User: A lone tryptophan sits among acidic residues at this site on a DUF1858 domain-containing protein from Calditrichota. How should a nanobody meet it?

The target is: MKKQYNSTKKGYTMKITANMLIEDIVEQFPETIRPMQEMGVQCMVCGEPVWGTLEEKVKEKGMDNLEEIVQRLNDVVKNKEHVTEKGI

The starting nanobody is: QVQLVESGGGLVQAGDSLRLACAASGITFGITAMGWFRQAPGKEREYIARITALDGTAYYADSVKGRYTISRDNAKNTAYLQMNSLKPEDTANYYCAARELGAEVSPKNIWDYWGQGTQVTVSS

The two are predicted to dock like this:
């Protein structure tokens, strides 16, 4: 397993931080796409992830609740169900 | 320790094709996004292409769309850049770069690891 970052099961940190790229977040945790959009964070344009970090996109919208957004996204992925079609 | 080693550069004529390779070691390649950049003499380094870690989705800068193809072979821990219809203005030192999926980044340092570059020279 990688040191401080966890692609799936490491229990040491939040899975999502403000300084991660949107494209990495949505690639790793596609279930975050809808919650991001509901909170007003644009993460997809024309079927492609936007370029930039979560922090950058939150700030571009003039939002000042970055910590709450990060916490909400981590709550979403904490409750993730097993994905059996990746099923190998 | 992570190493990225580019290869495949050289002197070619306008209209030719060339394939660059970037061999990675000391990294978990299956969770690593790869990118290609170039730097011509007297110019700033230019983004060219990137390929995502999991799905292998490719993205390109407008300047090379339709002529370049980025790909990856996870069994060989290698990313490739196929360059077609080369022009003299493609002459540059070409660098690969890598970022592990989920890495924290800063706006000025998106890519954690860089190769030393391979020179491509396109004569008219």
């Amino acid at each position: 397993m990688k040191k401080q970052y966890n692609s799936t099961k490491k229990g040491y940190t939040m899975k999502i931080t403000a300084n991660m790229l949107i494209e990495d977040i949505v690639e790793q945790f596609p279930e975050t796409i809808r919650p991001m959009q509901e909170m007003g964070v644009q993460c997809m344009v024309c079927g492609e992830p936007v370029w930039g970090t979560l922090e950058e996109k939150v700030k571009e919208k003039g939002m000042d609740n970055l910590e709450e957004i990060v916490q909400r996204l981590n709550d979403v992925v904490k409750n993730k169900e097993h994905v059996t079609e990746k099923g190998i | 320790q992570v190493q990225l080693v580019e290869s495949g550069g050289g002197l070619v004529q306008a209209g030719d094709s060339l394939r660059l390779a970037c061999a990675a070691s000391g990294i978990t390649f299956g969770i690593t996004a790869m990118g290609w950049f170039r730097q011509a003499p007297g110019k700033e380094r230019e983004y060219i292409a990137r390929i995502t870690a999991l799905d292998g989705t490719a993205y390109y800068a407008d300047s090379v769309k339709g002529r370049y193809t980025i790909s990856r072979d996870n069994a060989k821990n290698t990313a490739y850049l196929q360059m077609n219809s080369l022009k003299p203005e493609d002459t540059a030192n070409y660098y690969c770069a890598a970022r592990e999926l989920g890495a924290e980044v800063s706006p000025k340092n998106i890519w954690d690891y860089w190769g030393q570059g391979t020179q491509v020279t396109v004569s008219s």

Advisor: We can compare designs with the running best, numbering each chain sequentially rather than by an antibody scheme. All structures and outcomes here are computed, and none is confirmed by experiment.

User: Does p.Glu104Lys, in CDR3, strengthen the binder's hold?

Advisor: No, predicted binding is far weaker. Glu104 lies against target Tyr5, Thr17 and Asn19 and hydrogen-bonds to Thr17. With lysine, no reliable pose emerges. Lysine cannot accept a hydrogen bond as glutamate does, which may matter here.

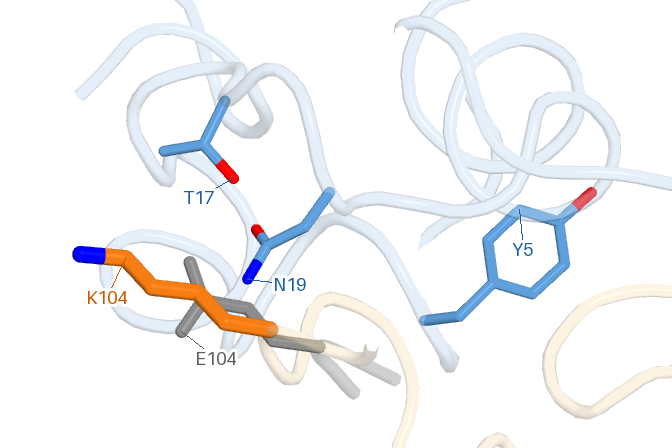
The p.Glu104Lys change near target Tyr5, Thr17 and Asn19, with the old side chain gray, the new one orange and target residues blue. The close-ups each come from a single predicted structure, whose polar contacts are dashed; some don't hold up in repeat predictions, and the text doesn't count them.

User: With p.Ala103Tyr+p.Val105Gln, would the binder lose grip?

Advisor: Yes, its modelled grip loosens greatly. In CDR3, Ala103 grazes target Asn19 and Met20, while Val105 pairs backbones with Asn19 and rests on Leu21. The variant's placement is uncertain. Tyrosine may crowd the loop, or polar glutamine may suit Leu21 poorly.

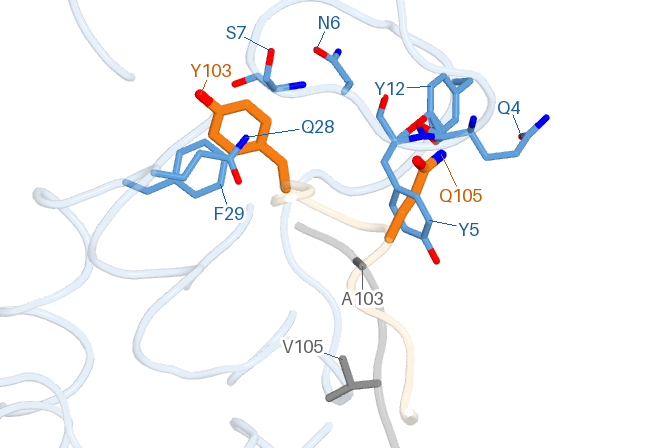
The p.Ala103Tyr+p.Val105Gln variant laid onto the earlier pose, with target residues including Tyr5, Tyr12, Gln28 and Phe29.

User: Does p.Ile27Phe+p.Arg50Tyr improve the fit?

Advisor: No, predicted binding worsens sharply. Ile27 in CDR1 has no lasting target contact, but Arg50 in CDR2 forms a salt bridge with target Glu23 and lies against Trp51. No dependable pose remains. Losing that charge pair is a plausible cause, though the changes are not separated.

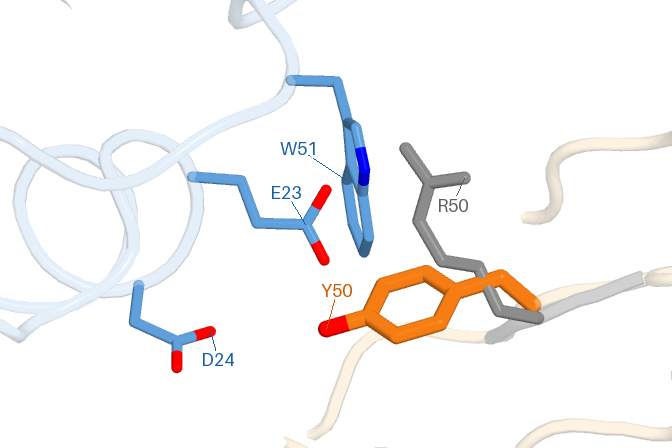
The p.Arg50Tyr change laid onto the earlier pose, near target Glu23, Asp24 and Trp51.

User: Briefly, what is the expected effect of p.Trp111Phe?

Advisor: It is expected to diminish binding. Trp111 in CDR3 makes no steady contact with the target, yet the phenylalanine variant cannot be placed with confidence. Contacts don't explain this; perhaps the larger ring supports the loop.

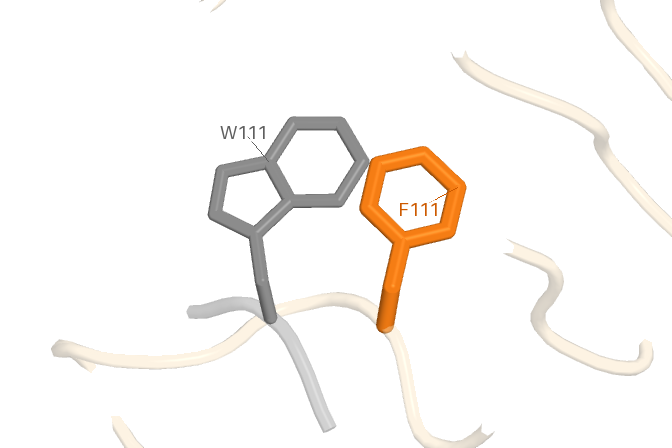
The p.Trp111Phe change, with no target residue close enough to draw.

User: What happens with p.Ile31Leu+p.Asp55Lys?

Advisor: Predicted binding improves greatly, making this the running best. Position 31 in CDR1 stays off the target with either residue. In CDR2, Asp55 puts a negative charge beside target Glu27. Lysine removes that mismatch and keeps the backbone hydrogen bond to Glu27, although binder Ala53 loses its own. Relieved repulsion is the likely reason, but leucine may contribute.

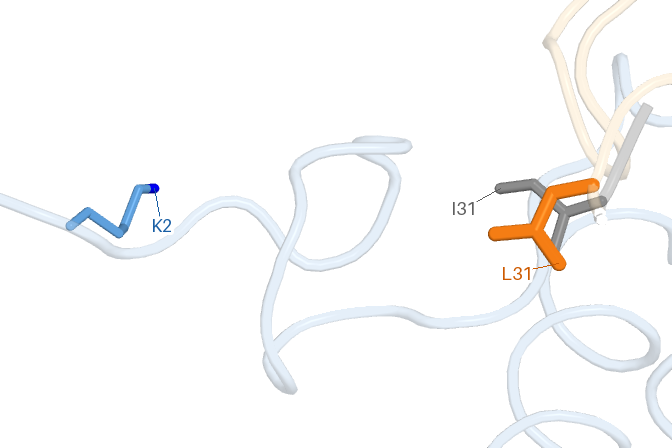
The p.Ile31Leu change, with target Lys2.

User: Does p.Tyr59Gly improve binding?

Advisor: No, it makes predicted binding worse. Tyr59 in CDR2 brushes target Glu23, Glu48 and Pro49, whereas glycine only skims Glu48. The binder shifts: its Arg50 and Thr57 reach target Pro49 and its Lys65 pairs with Glu48, but its Ile110 leaves target Leu21. The ring may help set the docking angle.

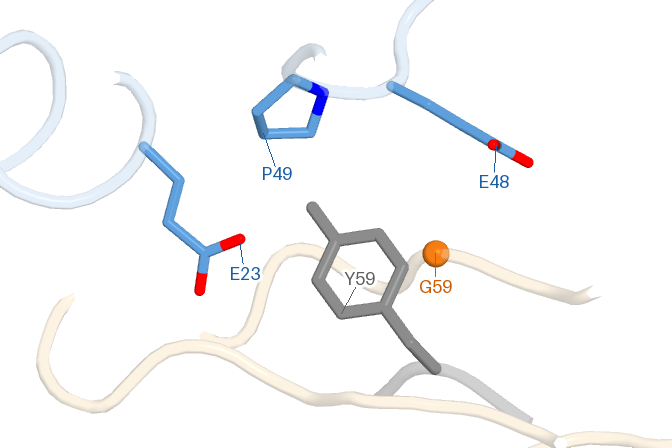
The p.Tyr59Gly change near target Glu23, Glu48 and Pro49.

User: Does p.Asp112His strengthen the hold?

Advisor: Yes, the predicted hold is stronger, and this becomes the running best. Neither residue at this CDR3 position steadily touches the target, though binder Leu101 now meets target Thr84. Shedding a negative charge may help against an acidic surface, or the loop may settle differently.

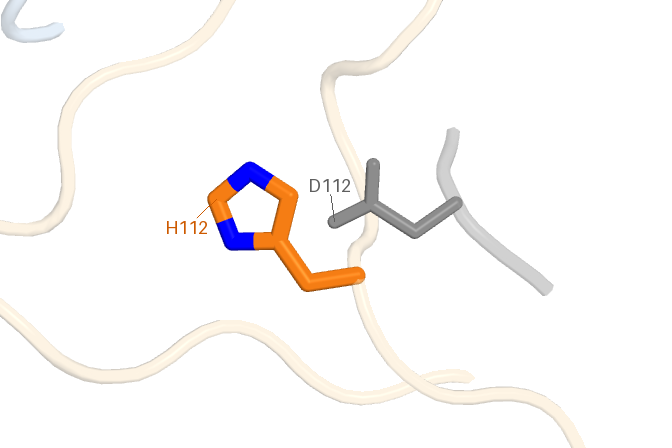
The p.Asp112His change, with no target residue within drawing range.

User: Would p.Gly30Ser cost the binder any grip?

Advisor: No, its computed grip stays about the same, and the change is not kept. Neither glycine nor serine engages the target from this CDR1 position, so the added hydroxyl apparently has little to do.

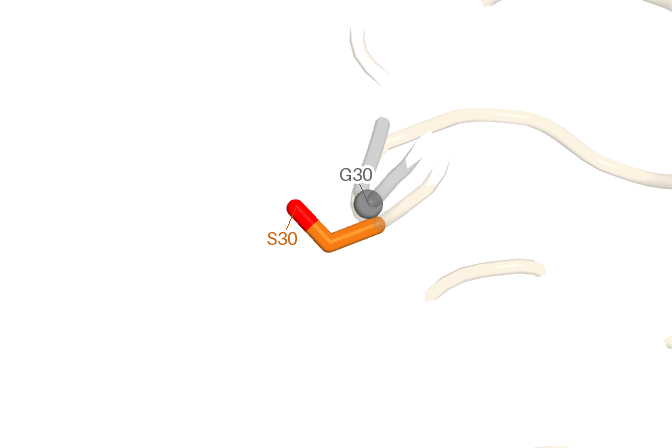
The p.Gly30Ser change, with no target residue near enough to show.

User: Does p.Leu31Gly+p.Ile110Pro make the surfaces more complementary?

Advisor: No, modelled binding worsens. In the running best, Leu31 now touches target Thr84, and glycine gives that up. Proline at 110 in CDR3 retains isoleucine's contacts with target Leu21 and Trp51. Binder Pro107 gains target Glu56, while binder Leu54 loses Val83. Reduced packing around Val83 and Thr84 could be responsible, as could proline's constraint on the backbone.

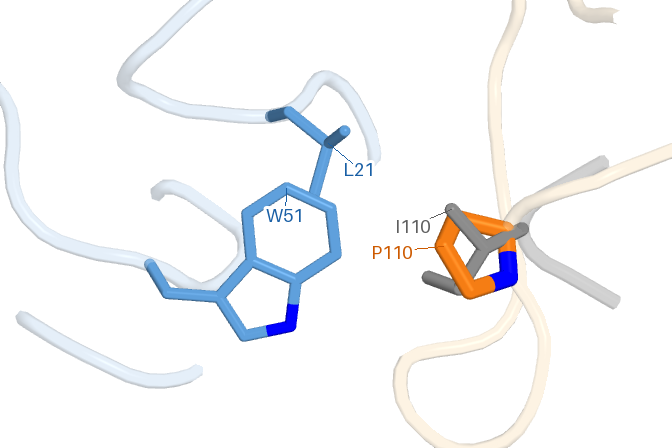
The p.Ile110Pro change beside target Leu21 and Trp51.

User: In short, what should I expect from p.Arg50Ser+p.Thr52Val?

Advisor: Expect much weaker binding. Besides Arg50's contacts with target Glu23 and Trp51, these CDR2 changes remove the Thr52 hydroxyl, which hydrogen-bonds to target Glu27. Serine has no charge, valine has no side-chain donor, and no trustworthy pose results. Both designs lacking Arg50 fare badly, but each carries a second change.

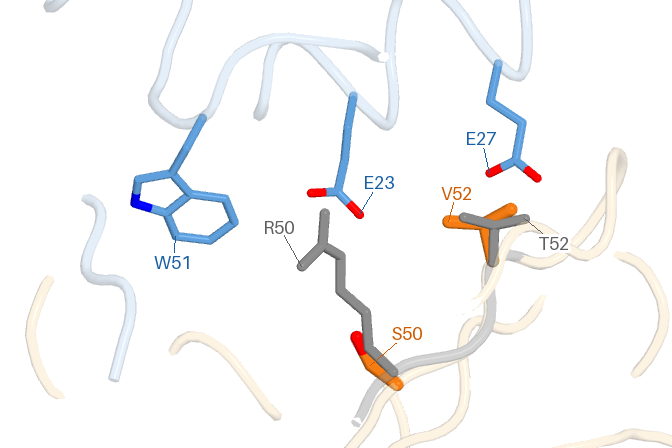
The p.Arg50Ser+p.Thr52Val changes near target Glu23, Glu27 and Trp51.

User: What if we go with p.Glu100Arg?

Advisor: Binding is predicted to improve, giving a new running best. Glu100 in CDR3 only grazes target Asp24, whereas arginine forms a salt bridge with target Glu85. Binder Thr28 also reaches Glu85 and binder Leu31 adds Val83 and Glu85, although Leu101 lets go of target Thr84. The charge reversal seems to draw this end of the target against CDR1.

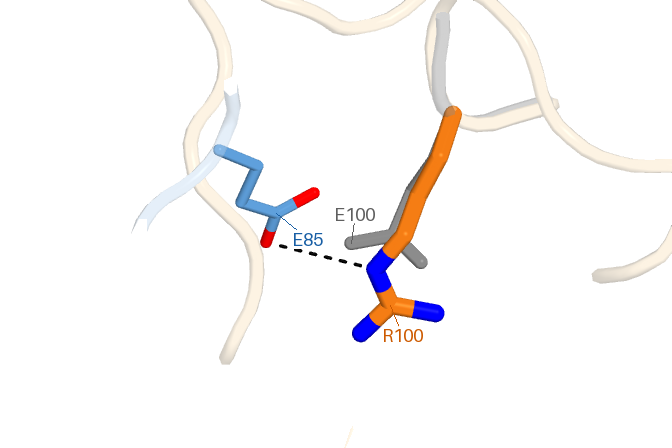
The p.Glu100Arg change with target Glu85.

User: Is binding better with p.Ile110Trp?

Advisor: No, it is predicted to be worse. Tryptophan keeps isoleucine's contacts with target Leu21 and Trp51 and adds Gly52. CDR2 readjusts: Ala53 regains its bond to target Glu27, but Thr52 leaves target Glu23, and Tyr59 trades its hydrogen bond to target Glu48 for packing on Glu48 and Pro49. The bulky ring may disturb the fit nearby.

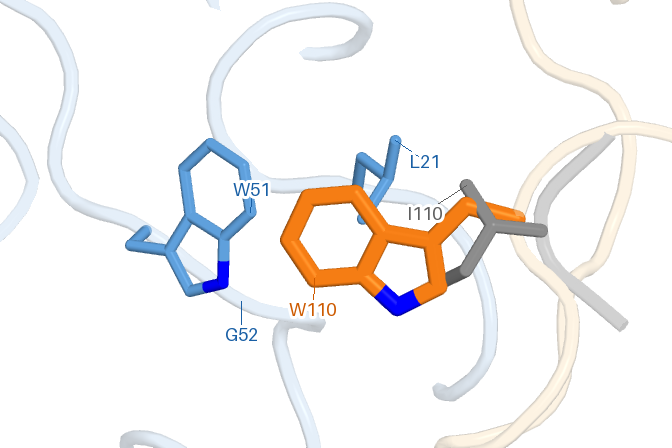
The p.Ile110Trp change against target Leu21, Trp51 and Gly52.

User: Does p.Lys55Ser+p.Arg100Glu strengthen the hold?

Advisor: No, the modelled hold weakens. Ser55 keeps the backbone bond to target Glu27 and adds a side-chain hydrogen bond. Restoring Glu100, however, removes the salt bridge to target Glu85, and binder Thr28 and Leu31 lose their packing on the Thr84–Glu85 stretch. This fits the earlier benefit of arginine, though losing lysine's charge may also count.

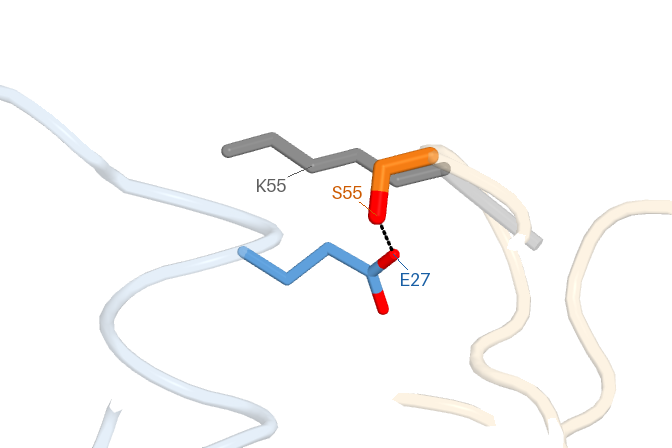
The p.Lys55Ser change beside target Glu27.

User: Would the grip loosen with p.Leu54Met+p.Leu101Phe?

Advisor: Yes, and the predicted loss is large. In CDR2, methionine keeps Leu54's contacts with target Glu27 but swaps Val83 for Gln28. In CDR3, phenylalanine adds target Glu27 and Val83 to Leu101's Asp24 and Gln28. Despite further packing by binder Lys55 and Tyr59, CDR1 loses target Thr84 and Glu85. The replacements may displace that stretch.

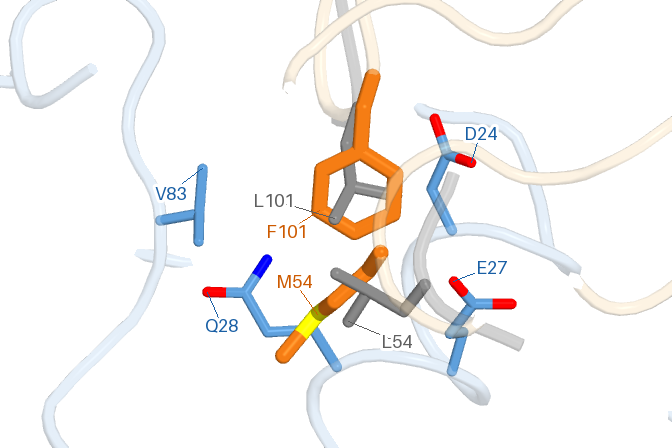
The p.Leu54Met+p.Leu101Phe changes among target Asp24, Glu27, Gln28 and Val83.

User: Does p.Gly102His improve the fit?

Advisor: No, computed binding worsens greatly. The backbone of Gly102 in CDR3 hydrogen-bonds to target Asp24. Histidine instead presses against Met20 and Asp24 and bonds to Gln28. The binder shifts, gaining CDR2 contacts around target Glu27 while CDR1 loses contacts along Val83–Glu85. Glycine probably permits a close approach that a ring obstructs.

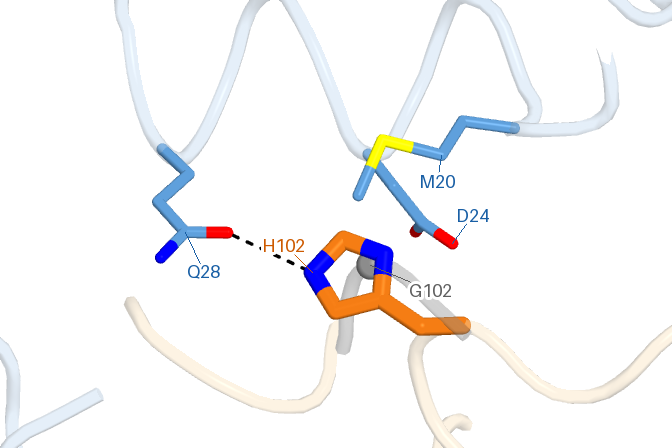
The p.Gly102His change near target Met20, Asp24 and Gln28.

User: What is the expected effect of p.Leu31Arg?

Advisor: Little effect is expected, and leucine stays. Arginine exchanges packing on target Val83, Thr84 and Glu85 for a hydrogen bond to Gln28. Binder Thr28 and Leu54 also lose that stretch, and Arg100 loses its salt bridge. The new bond or added positive charge may compensate, so those contacts do not appear indispensable.

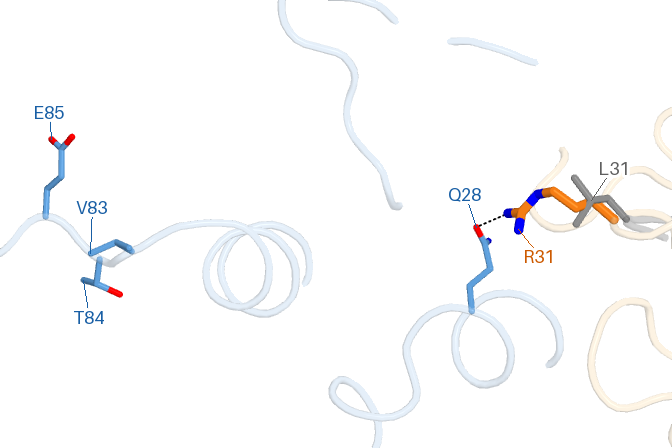
The p.Leu31Arg change with target Gln28, Val83, Thr84 and Glu85.

User: Which design is best overall?

Advisor: The one carrying p.Ile31Leu+p.Asp55Lys+p.Glu100Arg+p.Asp112His. It is predicted to bind far better than the start, with a confidently modelled interface.

Its sequence is: QVQLVESGGGLVQAGDSLRLACAASGITFGLTAMGWFRQAPGKEREYIARITALKGTAYYADSVKGRYTISRDNAKNTAYLQMNSLKPEDTANYYCAARRLGAEVSPKNIWHYWGQGTQVTVSS

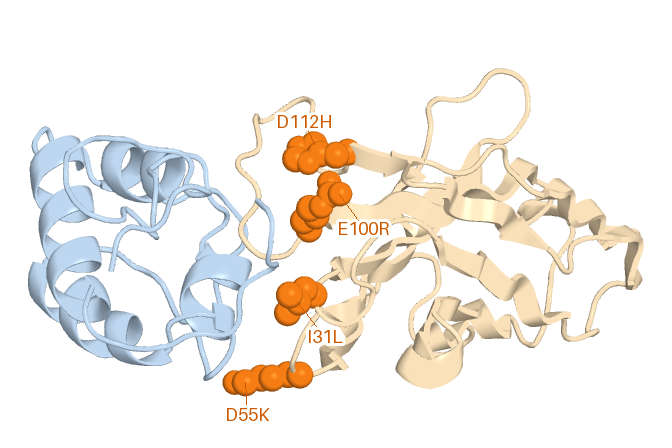
The final complex, with the target pale blue, the binder pale orange and side chains that differ from the start as orange spheres.

User: So what does this target want from a binder?

Advisor: The predictions favor positive charge and hydrogen-bond donors facing its acids. Binder Arg50 pairs with target Glu23, Arg99 with Glu23 and Asp24, and Arg100 with Glu85, while Thr52 and the backbones of Leu54 and Lys55 bond to Glu27. Every improved design drops an acidic residue, at 55, 100 or 112. The exception is binder Glu104, which bonds to target Thr17 and is better left acidic than turned into lysine.

They also favor medium-sized aliphatic side chains: binder Val105 and Ile110 over target Leu21, with Ile110 also meeting Trp51, and binder Leu54 and Leu101 along the target's acidic helix. Leu31 covers target Val83–Glu85, though arginine does about as well. Keep the binder's Gly102 and its Tyr59 and Trp111 rings, and avoid extra bulk at 102 and 110, where added contacts come with weaker predicted binding.